# Replacements in a nanobody directed at UPF0102 protein A2Y40_02925

An isoleucine at the very end of the target's chain is the landmark of this site. It shares the surface with a helix bearing a lysine and two leucines, several strand residues and a loop carrying an aspartate. The target is UPF0102 protein A2Y40_02925, from an unclassified member of Candidatus Margulisiibacteriota, and the binder is a nanobody of 124 residues.

Target sequence: MTTISKNIGDSGELLASQYLTEKSYIIRETNYHSKYGEIDLIAQDADTLVFVEVKNYSKSNYISLYNAISKHKQQKIIRTAKKYLLDKQIADMPSRFDVVLFEEGHFIEHIEGAFFI

Starting nanobody: QVQLVESGGGLVQPGGSLRLSCAASGFTFSINEMAWFRQAPGKEREGVSWLSISDGSTTYVDSVKDRFTISRHNANNTVYLQMNMLKPEDTAIYYCAAFVRRLEGGRRVTRGYWGQGTQVTVSS

A model of the two together, with the target as the first chain:
Amino acid sequence: MTTISKNIGDSGELLASQYLTEKSYIIRETNYHSKYGEIDLIAQDADTLVFVEVKNYSKSNYISLYNAISKHKQQKIIRTAKKYLLDKQIADMPSRFDVVLFEEGHFIEHIEGAFFI
Amino acid sequence: QVQLVESGGGLVQPGGSLRLSCAASGFTFSINEMAWFRQAPGKEREGVSWLSISDGSTTYVDSVKDRFTISRHNANNTVYLQMNMLKPEDTAIYYCAAFVRRLEGGRRVTRGYWGQGTQVTVSS
């Protein structure tokens, strides 16, 4: 249960899940954690596995709305994704890294293939 | 089809050395990165070392830094993990992995592959 006073992280991920489901993605995992980092959502778009970072900005963070994910954060996501593939014994399946952006809970953009290995 | 075959595992005393090999075959695309992972009994699988094929850069998890060296032989698509100053904590099944970047339907995607693993046991 999310609190009314702190909904940014939780509400962003729930909004992204709803958005992706409406686009016929299958949600496989939420808040997947490893010792390397975390992945907000792991979804499937037809035959493609999609590792999703969700950003939900407040209006007071206008300048940061379009900031790229740092190289450090990208590496944590990439390493966590590689571990996921090995743990689930997933071989020879296409995967990509997406970003879904919200501002004050309103959808802004879905960036497919936002970064690479 | 694509295969990764590990070899070189075995039993060794603490302080000893082993060299693991990983032969990659059946790839019709260029491999972008090769890596070693390991899984100790009762533990989660963890990454050990990574080698970028394009620029030769290497990365190591802190617990093996300065003891393990990843390298490759370009002519035969073979990657090695030289393991020195081995400790009981290094006991694990070691897996070789390969990651490729591809264009599929105009979209950049990543595909991953791994081998069956080779056992390394460090015990007196």

The structures and binding effects here are all model predictions, so experiments might show something different. Numbering runs sequentially along each chain and follows no antibody scheme.

At the start, the nanobody's CDR3 makes backbone hydrogen bonds with target Asp92 and Ser95 and reaches the terminal Ile117. Framework residues Phe37, Arg45 and Trp114 rest against Leu86 of the target helix.

## p.Arg101Ser

Arg101, in CDR3, lies against target Phe116 and hydrogen-bonds to the backbone of Ile117. With p.Arg101Ser in place, predicted binding is stronger than for the starting design, and the replacement is carried forward.

The serine gives up both interactions and settles against target Ile117, which binder Phe99 stops touching. The contacts alone do not explain the gain, though a small side chain may fit more easily beside the target's terminus.

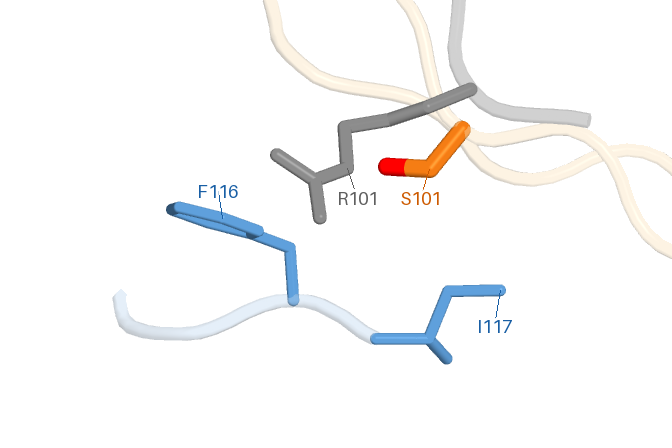
The p.Arg101Ser replacement, with the old side chain in gray, the new one in orange, and target Phe116 and Ile117 in blue. Only one of the repeated predictions is pictured each time, with dashes for its possible hydrogen bonds; the description keeps to bonds found in a majority of the models.

## p.Thr110Phe

Thr110, further along CDR3, pairs its backbone with that of target Ser95 and touches Ile117. Following p.Thr110Phe, the target is expected to be bound better than by the best design so far, so the phenylalanine joins Ser101.

The backbone pairing survives, and the residue now contacts target Phe51, Leu85, Ser95, Phe97 and Ile117. These appear to outline a largely hydrophobic pocket between helix and strands, which the ring probably fills much more completely than threonine can.

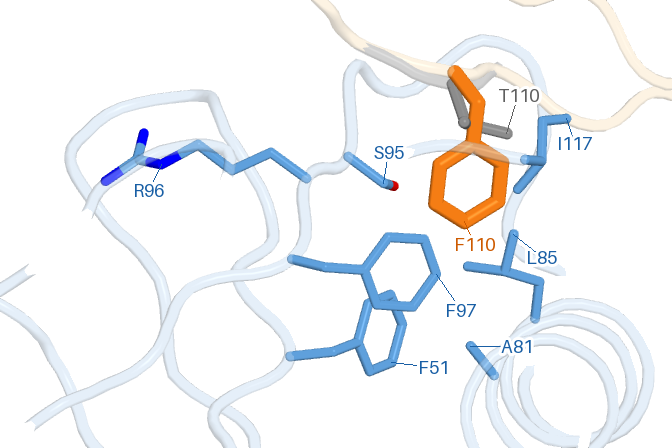
The p.Thr110Phe replacement among target Phe51, Leu85, Ser95, Phe97 and Ile117.

## p.Glu33Asp

Glu33, in CDR1, forms a salt bridge with Lys82 on the target helix. Grafting p.Glu33Asp onto the best design so far leaves its modelled grip essentially unchanged, and the glutamate stays.

The shorter acid still pairs with target Lys82, but the nanobody shifts. Its framework picks up contacts with target Gln89 and Ala91 while losing salt bridges to Lys35 and Lys83. Either acid seems to serve, with the surrounding changes perhaps cancelling out.

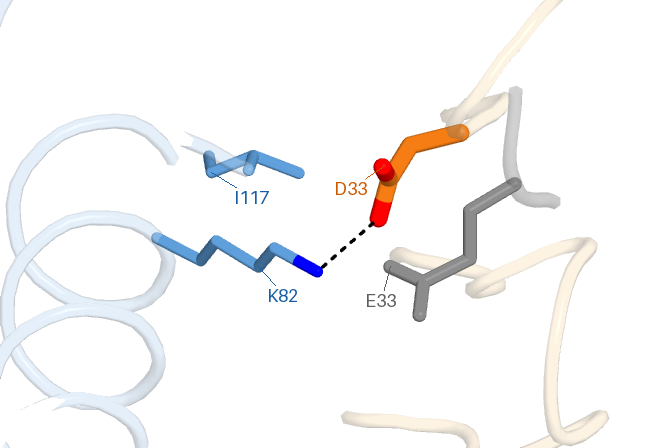
The p.Glu33Asp replacement with target Lys82 and Ile117.

## p.Gly112Asn

Gly112, near the end of CDR3, makes a backbone-to-backbone hydrogen bond with target Asp92. With p.Gly112Asn, the nanobody is predicted to grip the target worse, and the mutant is set aside.

Asparagine keeps that bond, touches target Leu85 and adds a hydrogen bond to the backbone of Ile90. Meanwhile, binder Arg45 loses its bond to the backbone of target Leu86. Stripping water from an amide beside a leucine may cost more than the new hydrogen bond repays.

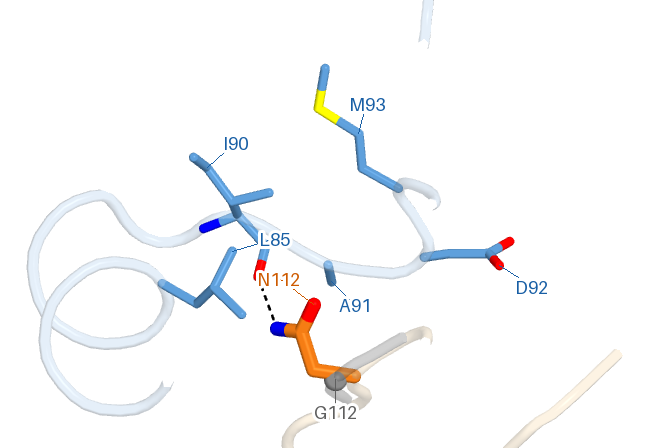
The p.Gly112Asn replacement beside target Leu85, Ile90 and Asp92.

## p.Phe110Gly

Binder Phe110 sits among target Phe51, Leu85, Phe97 and Ile117, with its backbone bonded to Ser95. For p.Phe110Gly, computed binding is lower than for the best design so far, which keeps its phenylalanine.

Glycine still hydrogen-bonds to target Ser95, but all the ring's contacts vanish. Binder Arg107 and Val109 also stop leaning on target Arg96 and Ser95, respectively. Backbone pairing apparently cannot make up for an empty pocket.

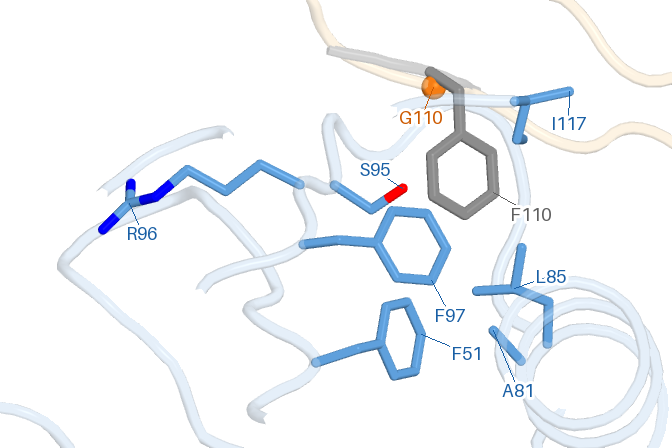
The p.Phe110Gly replacement with target Phe51, Leu85, Ser95, Arg96, Phe97 and Ile117.

## p.Gly112Leu

Binder Gly112 still offers only its backbone bond to target Asp92. With p.Gly112Leu in place, modelled binding is stronger than for the best design so far, and the leucine is retained alongside Ser101 and Phe110.

Leucine preserves the bond and lies against both Leu85 and Leu86 of the target helix. Binder Phe99 now reaches target Leu86 too, and binder Asn32 engages target Lys82 and Ile117. The framework loses two salt bridges and the Arg45 hydrogen bond, so losing that bond is unlikely to explain the asparagine result by itself. Since leucine and asparagine are similar in size, the likely advantage is nonpolar surface meeting nonpolar surface.

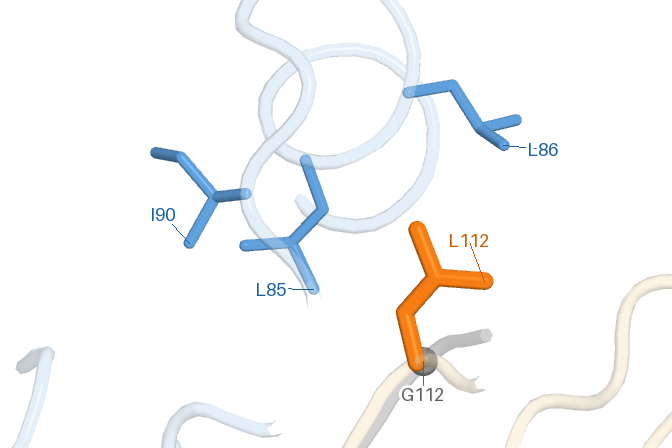
The p.Gly112Leu replacement beside target Leu85, Leu86 and Ile90.

## p.Phe110Thr

This mutant returns binder Phe110, which touches target Phe51, Leu85, Ser95, Phe97 and Ile117, to the original threonine. Following p.Phe110Thr, the target is predicted to be bound far worse than by the best design so far, and the reversion is dropped.

The nanobody can no longer be placed reliably on the target, so there are no new contacts to interpret. Ser101 and Leu112 seem unable to sustain the interface without the ring, although the starting design does dock with threonine here.

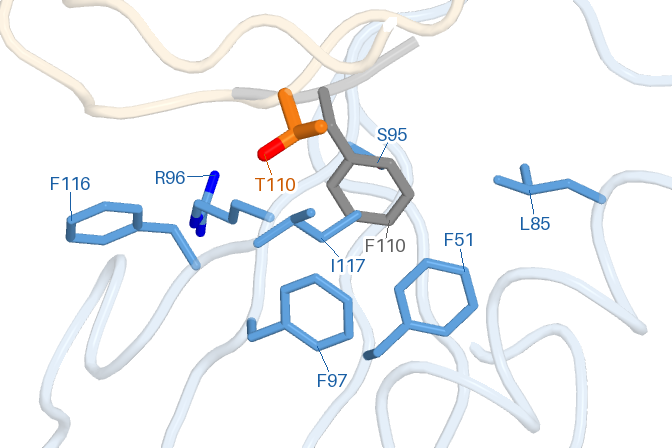
The p.Phe110Thr replacement with target Phe51, Leu85, Ser95, Phe97 and Ile117.

## p.Phe99Ser

Phe99, early in CDR3, covers Lys82, Leu85 and Leu86 on the target helix. Grafting p.Phe99Ser onto the best design so far greatly loosens its predicted grip, so Phe99 remains.

Serine makes only a hydrogen bond to target Lys82. Binder Asn32 loses its contacts, and Ser101 comes away from target Ile117. Two framework salt bridges return without rescuing the mutant, which suggests that covering the helix's hydrophobic face matters more than these charge pairs.

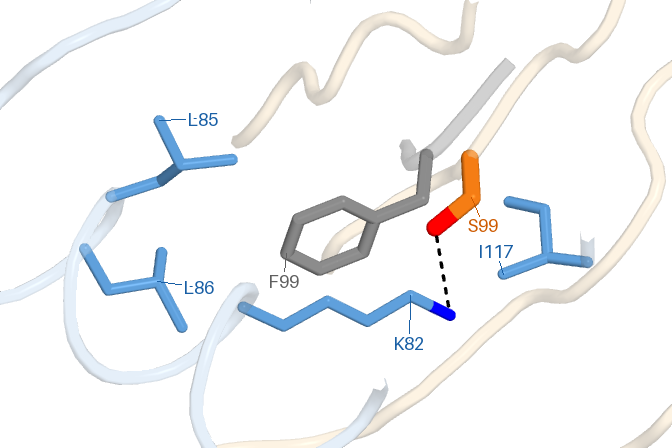
The p.Phe99Ser replacement with target Lys82, Leu85, Leu86 and Ile117.

## p.Leu112Tyr

Binder Leu112 touches target Leu85 and Leu86 while its backbone bonds to Asp92. With p.Leu112Tyr, the nanobody is expected to grip the target far worse, and leucine keeps its place.

Tyrosine holds on to target Leu85 and Asp92 but misses Leu86. The binder contacts that arrive with leucine, from Asn32 and Phe99, also disappear. The long, rigid phenol probably cannot nestle against the helix as a compact aliphatic side chain does.

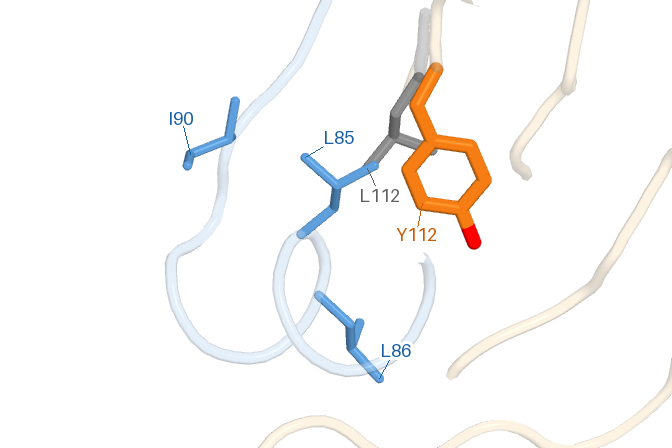
The p.Leu112Tyr replacement beside target Leu85, Leu86 and Ile90.

## p.Phe110Leu

Binder Phe110 reaches target Phe51 as well as Leu85, Ser95, Phe97 and Ile117. For p.Phe110Leu, predicted binding is much lower than for the best design so far, and the replacement is discarded.

Leucine still touches target Leu85, Phe97 and Ile117 and keeps the backbone pairing, but it no longer presses against Phe51 or Ser95. Hydrophobicity alone therefore looks insufficient, and the pocket seems to need the reach and flat face of a phenyl ring.

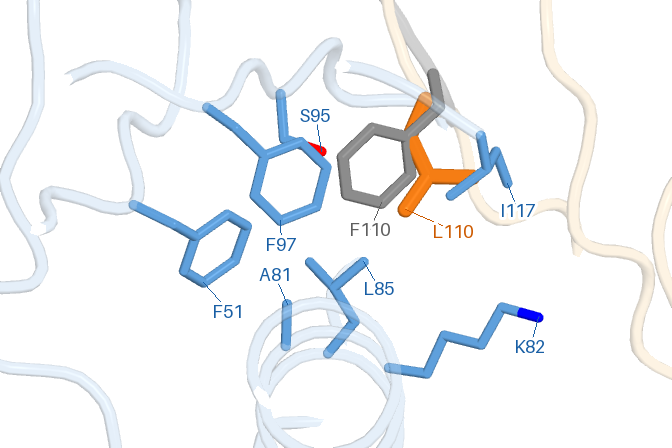
The p.Phe110Leu replacement among target Phe51, Leu85, Ser95, Phe97 and Ile117.

## p.Ser101Trp

Binder Ser101 rests against the target's terminal Ile117. With p.Ser101Trp in place, computed binding is far weaker than for the best design so far, so serine is kept.

Tryptophan touches both target Phe116 and Ile117, yet binder Asn32 loses its contacts and Phe99 parts from target Leu86. Bulk here may prop the neighbouring residues away from the target, which would also fit serine's advantage over arginine.

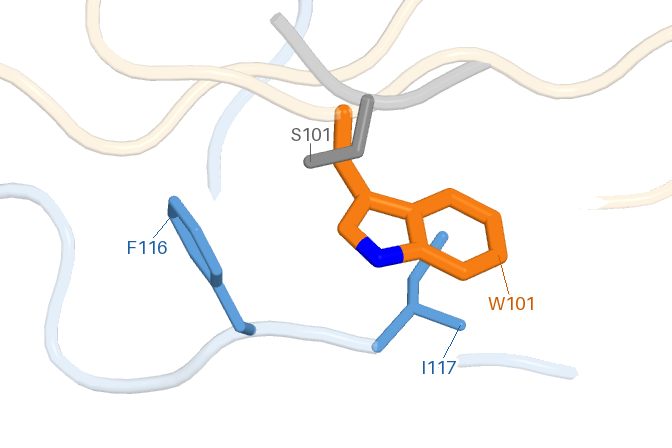
The p.Ser101Trp replacement beside target Phe116 and Ile117.

## p.Glu104Gly

Glu104, in the middle of CDR3, only grazes target Pro94. Following p.Glu104Gly, the target is expected to be bound far worse than by the best design so far, and the glutamate stays.

Glycine makes no consistent contact, and binder Ser101 loses touch with target Ile117. That hardly accounts for so large an effect. One possibility is that glycine makes the loop too flexible to hold its bound shape.

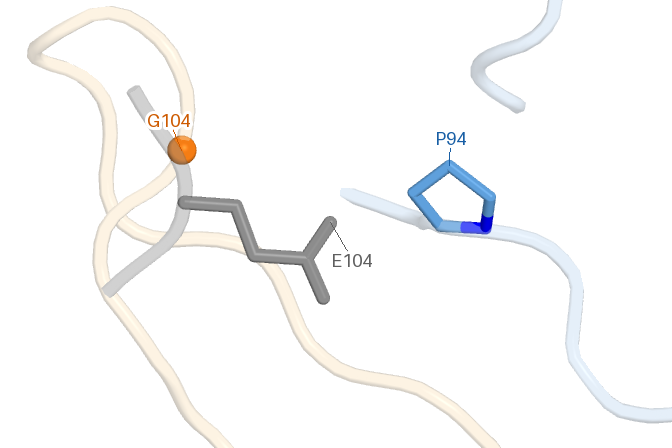
The p.Glu104Gly replacement near target Pro94.

## p.Arg107Asn

Arg107, in CDR3, forms a salt bridge with target Glu112 while lying against the positively charged Arg96. Grafting p.Arg107Asn onto the best design so far leaves its predicted grip about the same, and the replacement is not adopted.

Asparagine has no lasting contact with the target, while binder Val109 gains one with target Ser95. The arginine's attraction to one neighbour may be roughly offset by repulsion from the other, leaving little to lose.

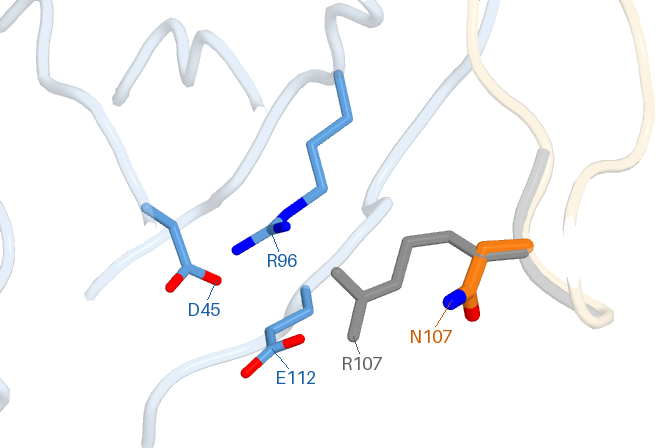
The p.Arg107Asn replacement with target Asp45, Arg96 and Glu112.

## p.Val100Tyr

Val100, in CDR3, makes only glancing contact with target Ile117. With p.Val100Tyr, the modelled nanobody grips the target far worse, so valine is retained.

Tyrosine likewise just brushes target Ile117, and binder Arg107 and Val109 even gain contacts with target Asp45 and Ser95, respectively. Nothing in these contacts explains the loss. The larger ring might disturb the loop's own packing.

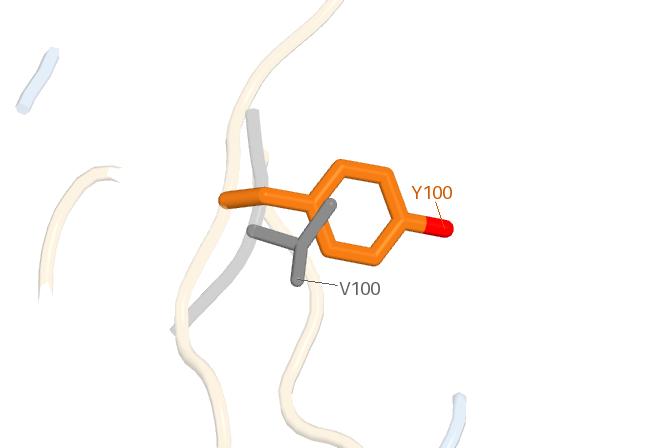
The p.Val100Tyr replacement, with no target residue near enough to be drawn.

## p.Phe110Tyr

This replacement adds a hydroxyl to binder Phe110, whose ring sits among target Phe51, Leu85, Phe97 and Ile117. For p.Phe110Tyr, computed binding is far lower than for the best design so far, and phenylalanine stays.

No dependable arrangement of the complex emerges, so any explanation is tentative. A snug, nonpolar pocket may offer the hydroxyl neither room nor a hydrogen-bonding partner.

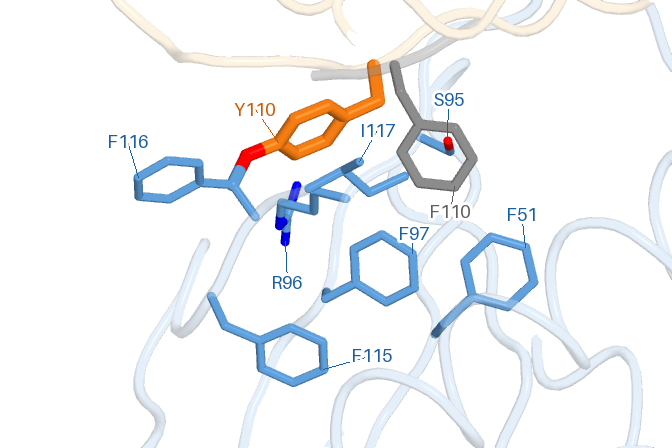
The p.Phe110Tyr replacement with target Phe51, Ser95, Phe97, Phe115 and Ile117.

## The design with p.Arg101Ser/p.Thr110Phe/p.Gly112Leu

The best design overall carries p.Arg101Ser/p.Thr110Phe/p.Gly112Leu, all in CDR3. It is predicted to bind far better than the starting nanobody, and its interface is modelled with confidence.

Final sequence: QVQLVESGGGLVQPGGSLRLSCAASGFTFSINEMAWFRQAPGKEREGVSWLSISDGSTTYVDSVKDRFTISRHNANNTVYLQMNMLKPEDTAIYYCAAFVSRLEGGRRVFRLYWGQGTQVTVSS

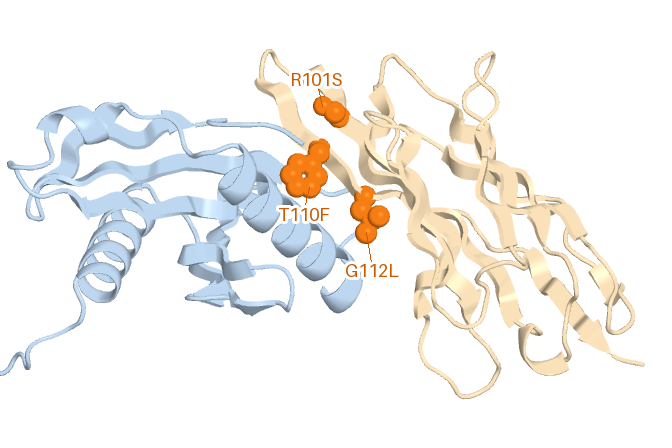
The whole final complex, with the target in pale blue, the nanobody in pale orange, and its Ser101, Phe110 and Leu112 side chains as orange spheres.

## What this target wants from a binder

The predictions favor a CDR3 that pairs its backbone with target Asp92 and Ser95 while presenting closely fitted hydrophobic side chains. Binder position 110 calls for phenylalanine, in the pocket lined by target Phe51, Leu85, Phe97 and Ile117. Leucine at binder position 112 and phenylalanine at 99 cover target Leu85 and Leu86, and a small serine at 101 suits the target's terminus.

The charged contacts tested look more forgiving. Either acid at binder position 33 pairs with target Lys82, and the Arg107 salt bridge appears dispensable.

In the binder, the predictions argue against glycine, threonine, leucine or tyrosine at 110, asparagine or tyrosine at 112, serine at 99 and bulk at 101. They also favor keeping Val100 and Glu104: both scarcely meet the target, yet the one replacement tried at each is predicted to weaken binding greatly.